# Mutating an antibody Fv against a toxin

Our target is a toxin: MKPITWDPGKNALLRSERGVSFEDVVFHISVGDILDTLEHPNQERYPGQRIHVIEIEGYAYLVPYVETADEVFLKTIIPSRKATKTYLGGP

Our starting Fv, numbered sequentially along each chain: VH: QVQLVQSGAEVKKPGASVKVSCKGSGYTFSDYRMHWVRQAPGQRLEWIGEIYPGSGYAKYNQKFKGRVTLTVDISASTAYMELSSLRSEDTAVYYCARRDYKSARIIWGQGTLVTVSS VL: DVVMTQSPLSLPVTPGEPASISCRSSQSVHQYAGISLLNWYLQKPGQSPQLLIYGASNRLSGVPDRFSGSGSGTDFTLKISRVEAEDVGVYYCMQLDENSRTFGQGTKVEIK

Predicted starting complex, target first:
């Protein structure tokens, strides 16, 4: 069973600057708020990186992550106007 | 207060289609996805699918394989579930449901009995 | 197809006694990085089903600590350490992934 990990410093920054956290991501995944899962478009620079598209409070967020044999590492949480429009229909 | 009010009971013959409506009130309809679930007599709950009203983006249970279509009419704050090529095993109570993003509280419609009989 | 099987289907209890409900999946429940996507819902009499436990073991905010969830793989358990009258109703497990949700049969907990 692979742990979910993240940089605690990044998580604190996300909480303070964007009002979201990796704990929020885990909660929303657990209750079925994954809109889509994509491969990162630049596999040359980011080999093996995938992106969860997550709905949080009516807005779509991109959560890039890397899965290895040992862990799933969540990199960041990016608000996305494009994904919100595509999956949710909002601005 | 948030409410979901569904259309009345339907009696259909095998091979027909049924379209169940679910009118939402007390919230901004386009901001929340709508789930559809059914329960046949004596059977477990079955998830039919979900739709995001703002985009029309929908996800479906594979078991219904192209027989179900979820739509919305935002101006009427109403979601629709249409099930075609009805069979007797489609006899069930059909529910719409909406979940709050933060609290995860679920509001369910009162249910719509669809009876498929010859 | 995934089949979720609950046991028992009917569970009469005396108030103050513990209760335990089993949920078994025909295939390993989908995991997101060690978190089993297995939720528990309670439908109180005359009410709609509501989320109780998410990710196998996490209580939703406001759920009393007498409720606990555990398990992984194919076998999951919901425990109530001391049943209260307000805990009566039908308990459902549900496994989910990005595109599917599958319910167990339900377990009716009632006061005997």
């Amino acid at each position: 069973m692979k742990p979910i990990t993240w940089d605690p410093g990044k998580n604190a920054l996300l909480r303070s600057e964007r009002g979201v956290s990796f704990e929020d991501v885990v909660f929303h995944i657990s209750v079925g708020d994954i809109l889509d899962t994509l491969e990162h478009p630049n596999q040359e620079r980011y080999p093996g990186q995938r992106i969860h598209v997550i709905e949080i409070e009516g807005y779509a967020y991109l959560v890039p992550y890397v899965e290895t044999a040992d862990e799933v590492f969540l990199k960041t949480i990016i608000p996305s106007r494009k994904a919100t429009k595509t999956y949710l229909g909002g601005p | 207060q948030v409410q979901l009010v569904q259309s009345g009971a339907e009696v259909k013959k095998p091979g027909a289609s049924v379209k169940v409506s679910c009118k939402g009130s007390g919230y901004t309809f386009s901001d929340y996805r709508m789930h559809w679930v059914r329960q046949a007599p004596g059977q477990r709950l079955e998830w039919i699918g979900e739709i995001y009203p703002g985009s029309g983006y929908a996800k479906y249970n594979q078991k219904f394989k192209g027989r179900v279509t979820l739509t919305v009419d935002i101006s009427a704050s109403t979601a629709y579930m249409e099930l075609s090529s009805l069979r007797s095993e489609d006899t069930a109570v059909y529910y719409c449901a909406r979940r709050d993003y933060k609290s995860a509280r679920i509001i369910w419609g009162q249910g719509t009995l669809v009876t498929v009989s010859s | 197809d995934v089949v979720m099987t609950q046991s028992p289907l009917s569970l009469p209890v005396t108030p103050g006694e513990p209760a335990s409900i089993s949920c078994r999946s025909s295939q390993s429940v989908h995991q997101y990085a060690g978190i089993s996507l297995l939720n528990w819902y309670l439908q109180k009499p005359g009410q709609s089903p509501q989320l109780l436990i998410y990710g196998a073991s996490n209580r939703l905010s406001g759920v009393p600590d007498r409720f606990s969830g555990s398990g992984s793989g194919t076998d999951f358990t919901l425990k109530i350490s001391r049943v209260e009258a307000e805990d009566v109703g039908v308990y459902y497990c549900m496994q989910l992934d990005e595109n599917s949700r599958t319910f167990g049969q339900g377990t009716k907990v009632e006061i005997k």

Every structure we discuss, and every binding outcome drawn from it, is computed rather than measured.

## Candidate 1

We begin with light-chain Tyr54Thr and Glu98Tyr, and predicted binding is far weaker. In the starting design, Tyr54 rests against target Phe27, Ser30 and Val31, while Glu98 hydrogen-bonds to target Thr37. The mutant cannot be placed reliably, so its contacts offer no explanation.

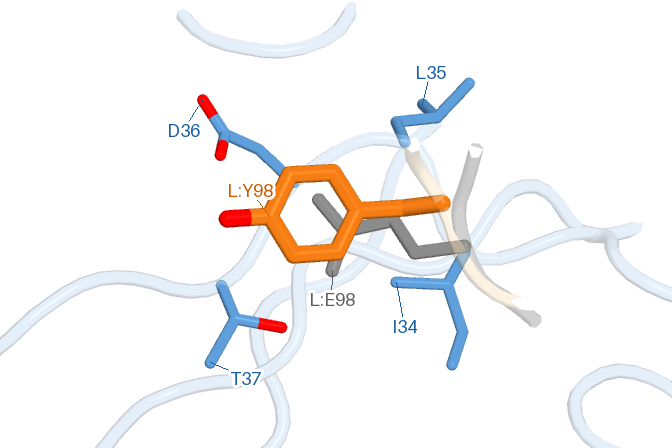
Light-chain Glu98Tyr near target Ile34, Asp36 and Thr37, with the old side chain gray, the new orange and the target blue. In every panel, a dashed line is a polar contact in that particular model; the discussion ignores those that don't recur across predictions.

## Candidate 2

With heavy-chain Arg33Leu and Tyr57Val, the Fv is predicted to bind far more weakly. Arg33 normally forms salt bridges with target Asp33 and Glu55, and Tyr57 meets target Tyr87. Losing the charge may matter, but no trustworthy pose emerges. The start remains our working design.

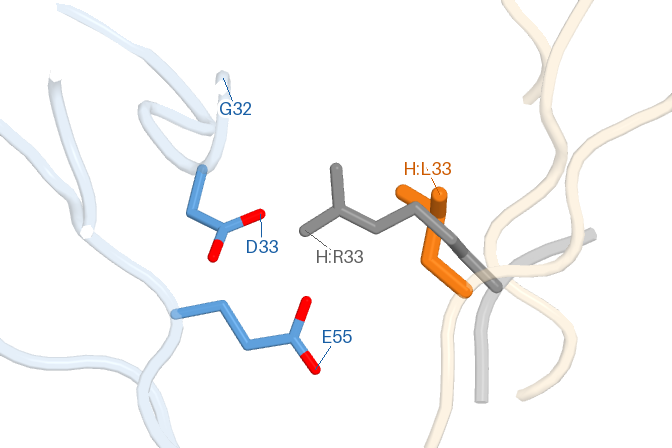
Heavy-chain Arg33Leu beside target Gly32, Asp33 and Glu55.

## Candidate 3

Now take heavy-chain Tyr101His with light-chain Gln31Glu and Ile35Val, a set predicted to bind more tightly. His101 stays against target Glu57 but gives up tyrosine's hydrogen bond to target Glu55. Glu31 still touches target Met1, and Val35 target Ile4 and Val26. These contacts don't explain the gain. We carry all three mutations forward.

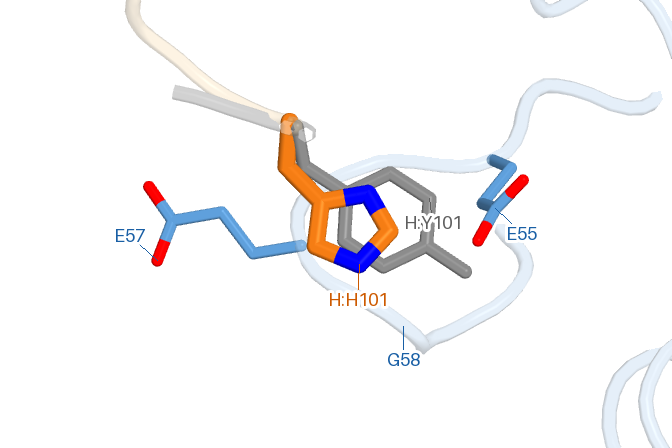
Heavy-chain Tyr101His beside target Glu55 and Glu57.

## Candidate 4

Heavy-chain Arg33Lys and Met34Ile tighten predicted binding. Lysine keeps the salt bridge to target Asp33 and the hydrogen bond to the target's Gly32 backbone, while releasing Glu55. Ile34, like the methionine, makes no lasting contact. Light-chain Ala33 and Val35 newly reach target His52 and Ile29, respectively, so the Fv may sit more snugly. Both mutations join the working design.

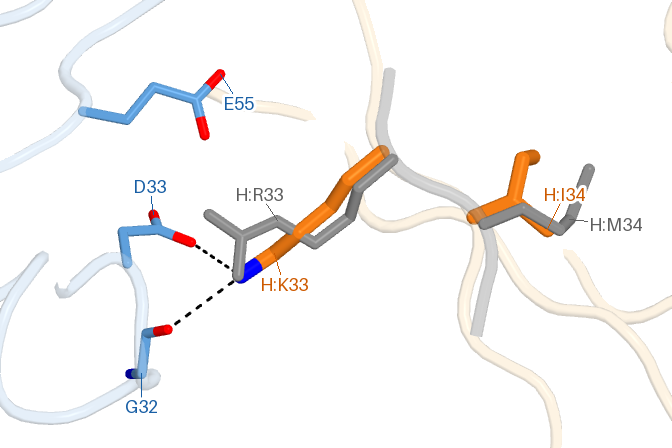
Heavy-chain Arg33Lys and Met34Ile with target Gly32, Asp33 and Glu55.

## Candidate 5

Add light-chain His30Pro and Glu98Leu, and the Fv is predicted to bind more tightly. Glu98 sits near another negative charge, target Asp36. Leucine removes that charge and nestles against target Ile34 and Thr37. Relief of repulsion is plausible, though Pro30, without steady contact itself, could help shape the loop. We keep both.

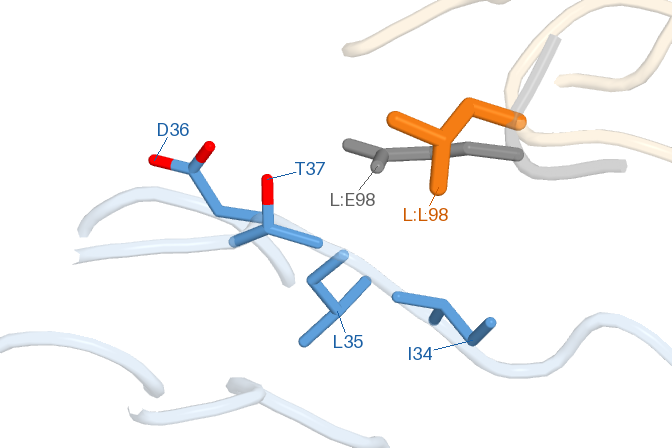
Light-chain Glu98Leu beside target Ile34, Asp36 and Thr37.

## Candidate 6

Heavy-chain Glu50Thr and Ser55Asn, with light-chain Tyr54Leu, weaken predicted binding. Position 55 trades hydrogen bonds with the target backbone at Tyr87 and Leu88 for bonding at Gly89. Leu54 exchanges target Ser30 for Val31, and position 50 has little contact to lose. Notice that heavy-chain Lys33 also loses its hydrogen bond to target Gly32.

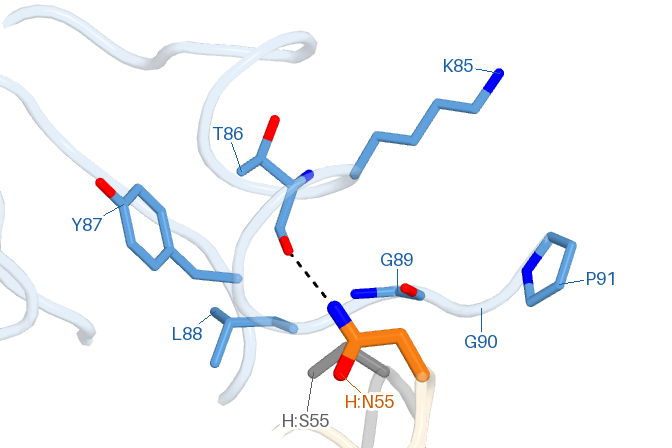
Heavy-chain Ser55Asn near target Tyr87, Leu88 and Gly89.

## Candidate 7

Next come heavy-chain Tyr57Ile and Arg99His with light-chain Val35Thr, predicted to bind far more weakly. His99 still touches target Val31 but lacks arginine's salt bridge to target Asp33, as we might expect of a mostly neutral side chain. Ile57 only grazes target Tyr87, and the more polar Thr35 leaves target Val26. Any of these losses could contribute.

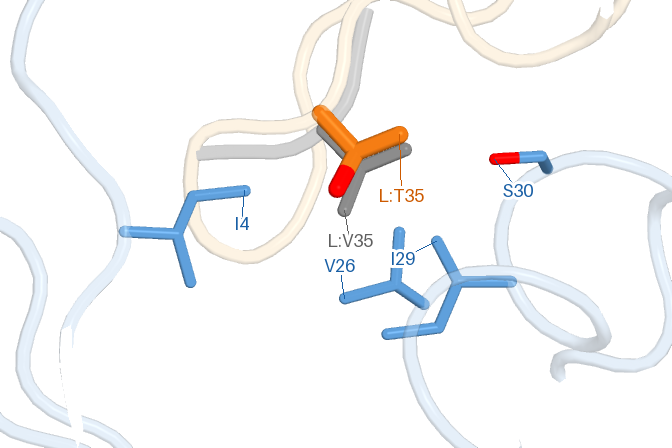
Light-chain Val35Thr among target Val26, Ile29 and Ser30.

## Candidate 8

Predicted binding weakens with heavy-chain Lys102Arg and light-chain Leu96Pro. Although arginine keeps the positive charge, the salt bridge to target Glu57 disappears. Proline gives up leucine's hydrophobic contact with target Val31. We cannot separate the two effects.

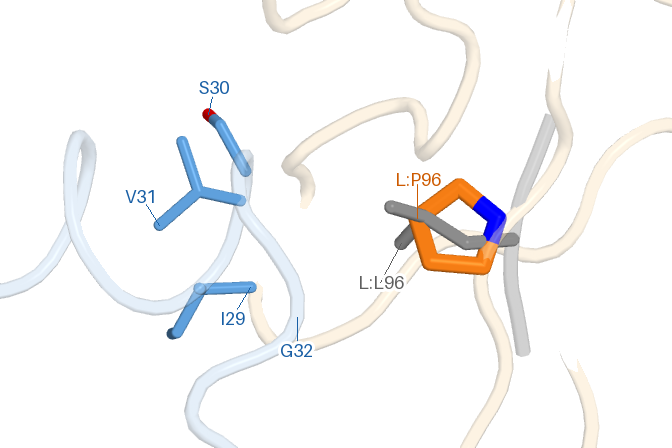
Light-chain Leu96Pro near target Ser30, Val31 and Gly32.

## Candidate 9

The pairing of heavy-chain Ser55Arg and light-chain Tyr32Leu is predicted to bind more weakly. Arg55 bonds to the target backbone at Gly58 instead of Tyr87 and Leu88, and heavy-chain Lys33 again loses target Gly32, suggesting that the longer side chain disturbs the fit. Leu32 retains target Ile34 and His52 but misses Thr37.

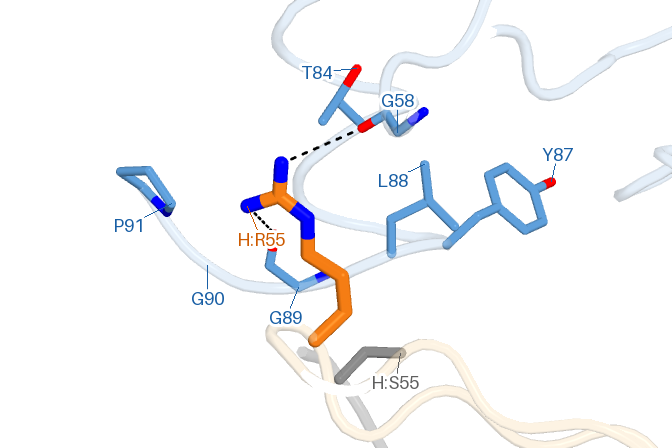
Heavy-chain Ser55Arg near target Gly58, Leu88 and Gly89.

## Candidate 10

Light-chain Tyr32Met and Tyr54Lys leave predicted binding essentially unchanged. Met32 holds target Ile34 and His52 without Thr37, so that last contact may be dispensable. Lys54 preserves tyrosine's contacts with target Phe27 and Ser30, perhaps through its long hydrocarbon stem. We adopt neither mutation.

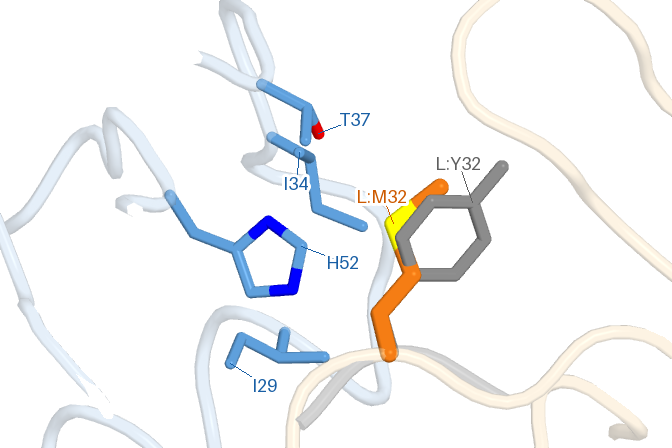
Light-chain Tyr32Met among target Ile34, Thr37 and His52.

## Candidate 11

With heavy-chain Ala58Thr, Asp100Glu and Arg105Lys, the Fv is predicted to bind about as tightly as before. None of these positions consistently touches the target in either form, which fits the result. The working design stands.

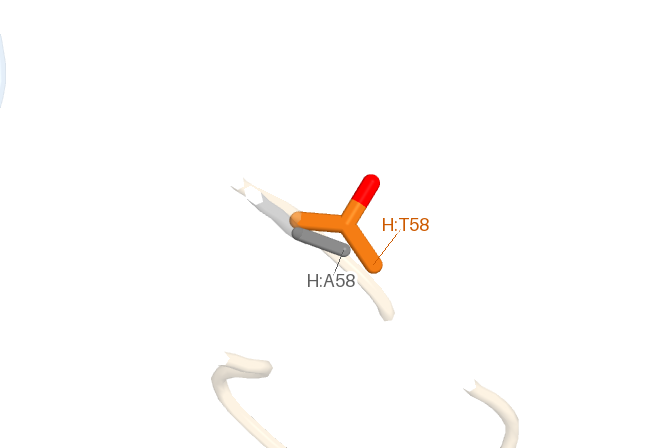
Heavy-chain Ala58Thr, with no target residue close enough to draw.

## Candidate 12

Combining heavy-chain Tyr57Ile with light-chain Val35Gln gives weaker predicted binding. Ile57 keeps contact with target Tyr87. Gln35 retains target Val26 but leaves Ile29 and Ser30 for Ile4, and light-chain Ala33 loses its backbone hydrogen bond to target His52. A polar side chain may suit this largely hydrophobic patch poorly.

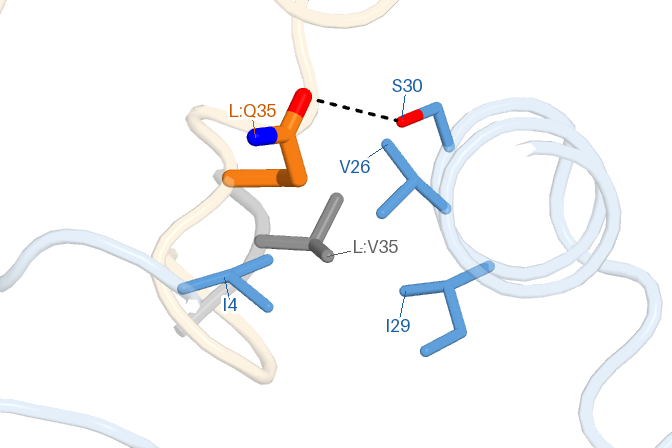
Light-chain Val35Gln among target Ile4, Val26, Ile29 and Ser30.

## Candidate 13

Heavy-chain Tyr52Val, with light-chain Tyr32Val and Asn58Ile, sharply weakens predicted binding. Tyr52 spans target Leu35 and Leu88, whereas the smaller valine reaches only Leu88. Val32 swaps target Thr37 for Ile29, and neighbouring light-chain Ala33 loses its hydrogen bond to target His52. Position 58 merely brushes target Val26 either way, so the tyrosine replacements seem the likelier causes.

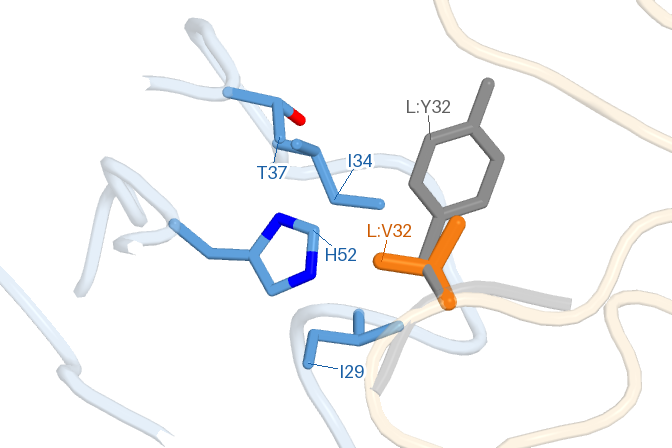
Light-chain Tyr32Val among target Ile29, Ile34, Thr37 and His52.

## Candidate 14

The candidate carrying light-chain Gly34Tyr and Tyr54Ala is predicted to bind far more weakly. Tyr34 finds target Pro3, but the short Ala54 loses target Phe27 and scarcely reaches Ser30. The hydrogen bond from light-chain Ala33 to target His52 also goes, perhaps because replacing glycine reshapes the loop.

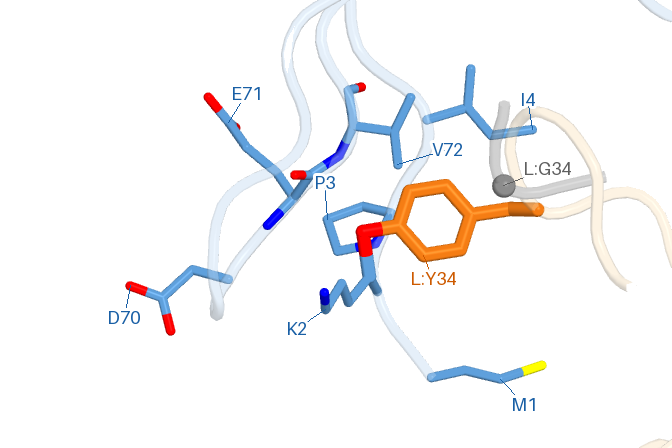
Light-chain Gly34Tyr near target Pro3, Ile4 and Val72.

## Candidate 15

For heavy-chain His101Ala with light-chain Asn39His, the prediction is much weaker binding. Ala101 loses target Glu57, while position 39 moves its hydrogen bond along the target backbone from Ser30 to Val31. Heavy-chain Lys33 also lets go of target Gly32 and Asp33, so the disruption appears to spread.

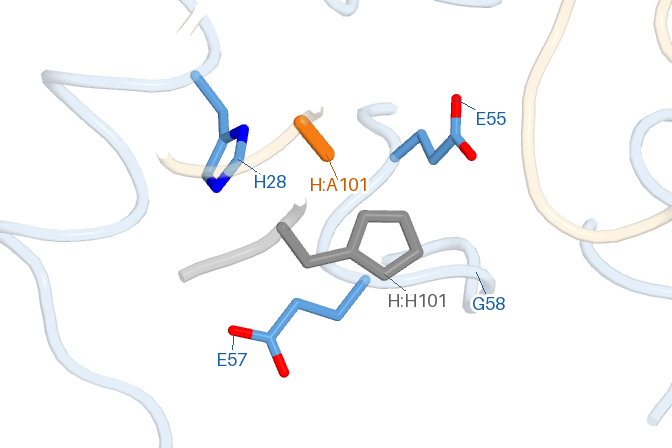
Heavy-chain His101Ala near target His28, Glu55 and Glu57.

## Candidate 16

Heavy-chain Tyr57Phe and Arg99Tyr, plus light-chain Ala33Phe, make predicted binding far weaker. Phe57 still meets target Tyr87, and Phe33 fills a broad target patch including Ile4, Ile29, Tyr65 and Leu74. But Tyr99 abandons target Val31 and the Asp33 salt bridge for Phe27. The added packing may fail to offset that loss, or may itself crowd the interface.

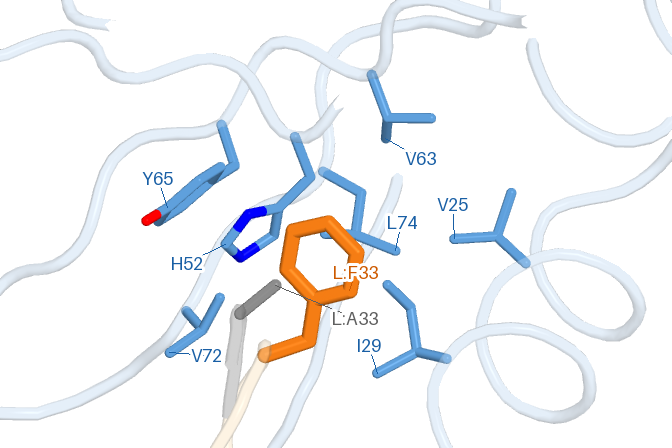
Light-chain Ala33Phe among target Ile29, His52, Tyr65 and Leu74.

## Candidate 17

With heavy-chain Ser55Tyr and light-chain Tyr54Ala, the Fv is predicted to bind more weakly. Tyr55 lies along the target's tail but sacrifices the backbone hydrogen bonds at Tyr87 and Leu88. As with asparagine and arginine here, heavy-chain Lys33 loses target Gly32, which suggests position 55 needs to stay small. Ala54 also loses target Phe27, so the cause may be shared.

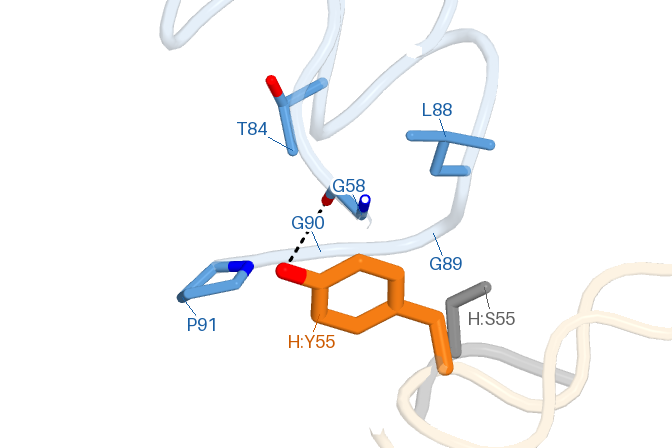
Heavy-chain Ser55Tyr near target Gly58 and Leu88 through Pro91, with the old binder laid onto the new pose.

## What the predictions favor

The best design overall is candidate 5, predicted to bind far more tightly than the start. It carries heavy-chain Arg33Lys, Met34Ile and Tyr101His, with light-chain His30Pro, Gln31Glu, Ile35Val and Glu98Leu.

Here is its sequence: VH: QVQLVQSGAEVKKPGASVKVSCKGSGYTFSDYKIHWVRQAPGQRLEWIGEIYPGSGYAKYNQKFKGRVTLTVDISASTAYMELSSLRSEDTAVYYCARRDHKSARIIWGQGTLVTVSS VL: DVVMTQSPLSLPVTPGEPASISCRSSQSVPEYAGVSLLNWYLQKPGQSPQLLIYGASNRLSGVPDRFSGSGSGTDFTLKISRVEAEDVGVYYCMQLDLNSRTFGQGTKVEIK

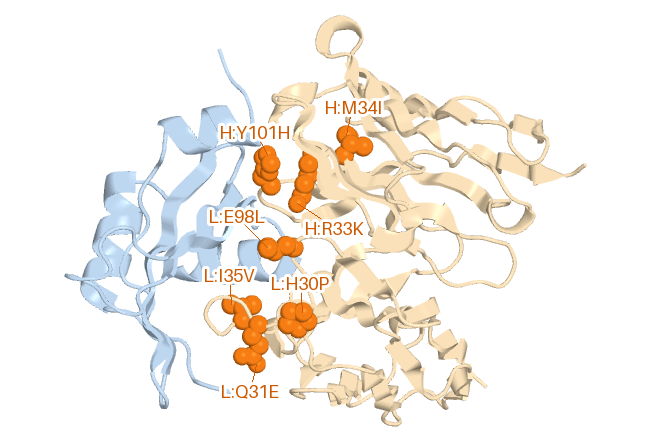
The whole final complex, with the target pale blue, the binder pale orange and side chains that differ from the start as orange spheres.

So what does this target want? Our mutations always come in groups, so preferences at single positions remain inferences.

On the heavy chain, the predictions favor positive side chains facing the target's acids: Lys33 and Arg99 at target Asp33, and Lys102 at target Glu57, which His101 also touches. They favor a large ring at position 52, spanning target Leu35 and Leu88, and a small serine at 55 to bond with the target backbone.

On the light chain, they favor hydrophobic Val35, Leu96 and Leu98 along the target's Val26 to Thr37 stretch, with Asn39 bonding to target Ser30 and the Ala33 backbone to target His52. Position 54 seems to need a side chain reaching both target Phe27 and Ser30, as tyrosine and lysine do, while position 32 accommodates tyrosine or methionine.

They argue against an acid near target Asp36, polarity at light-chain 35 and bulk at heavy-chain 55. Above all, they favor preserving the salt bridges to target Asp33, because every candidate that gives one up is predicted to bind far more weakly.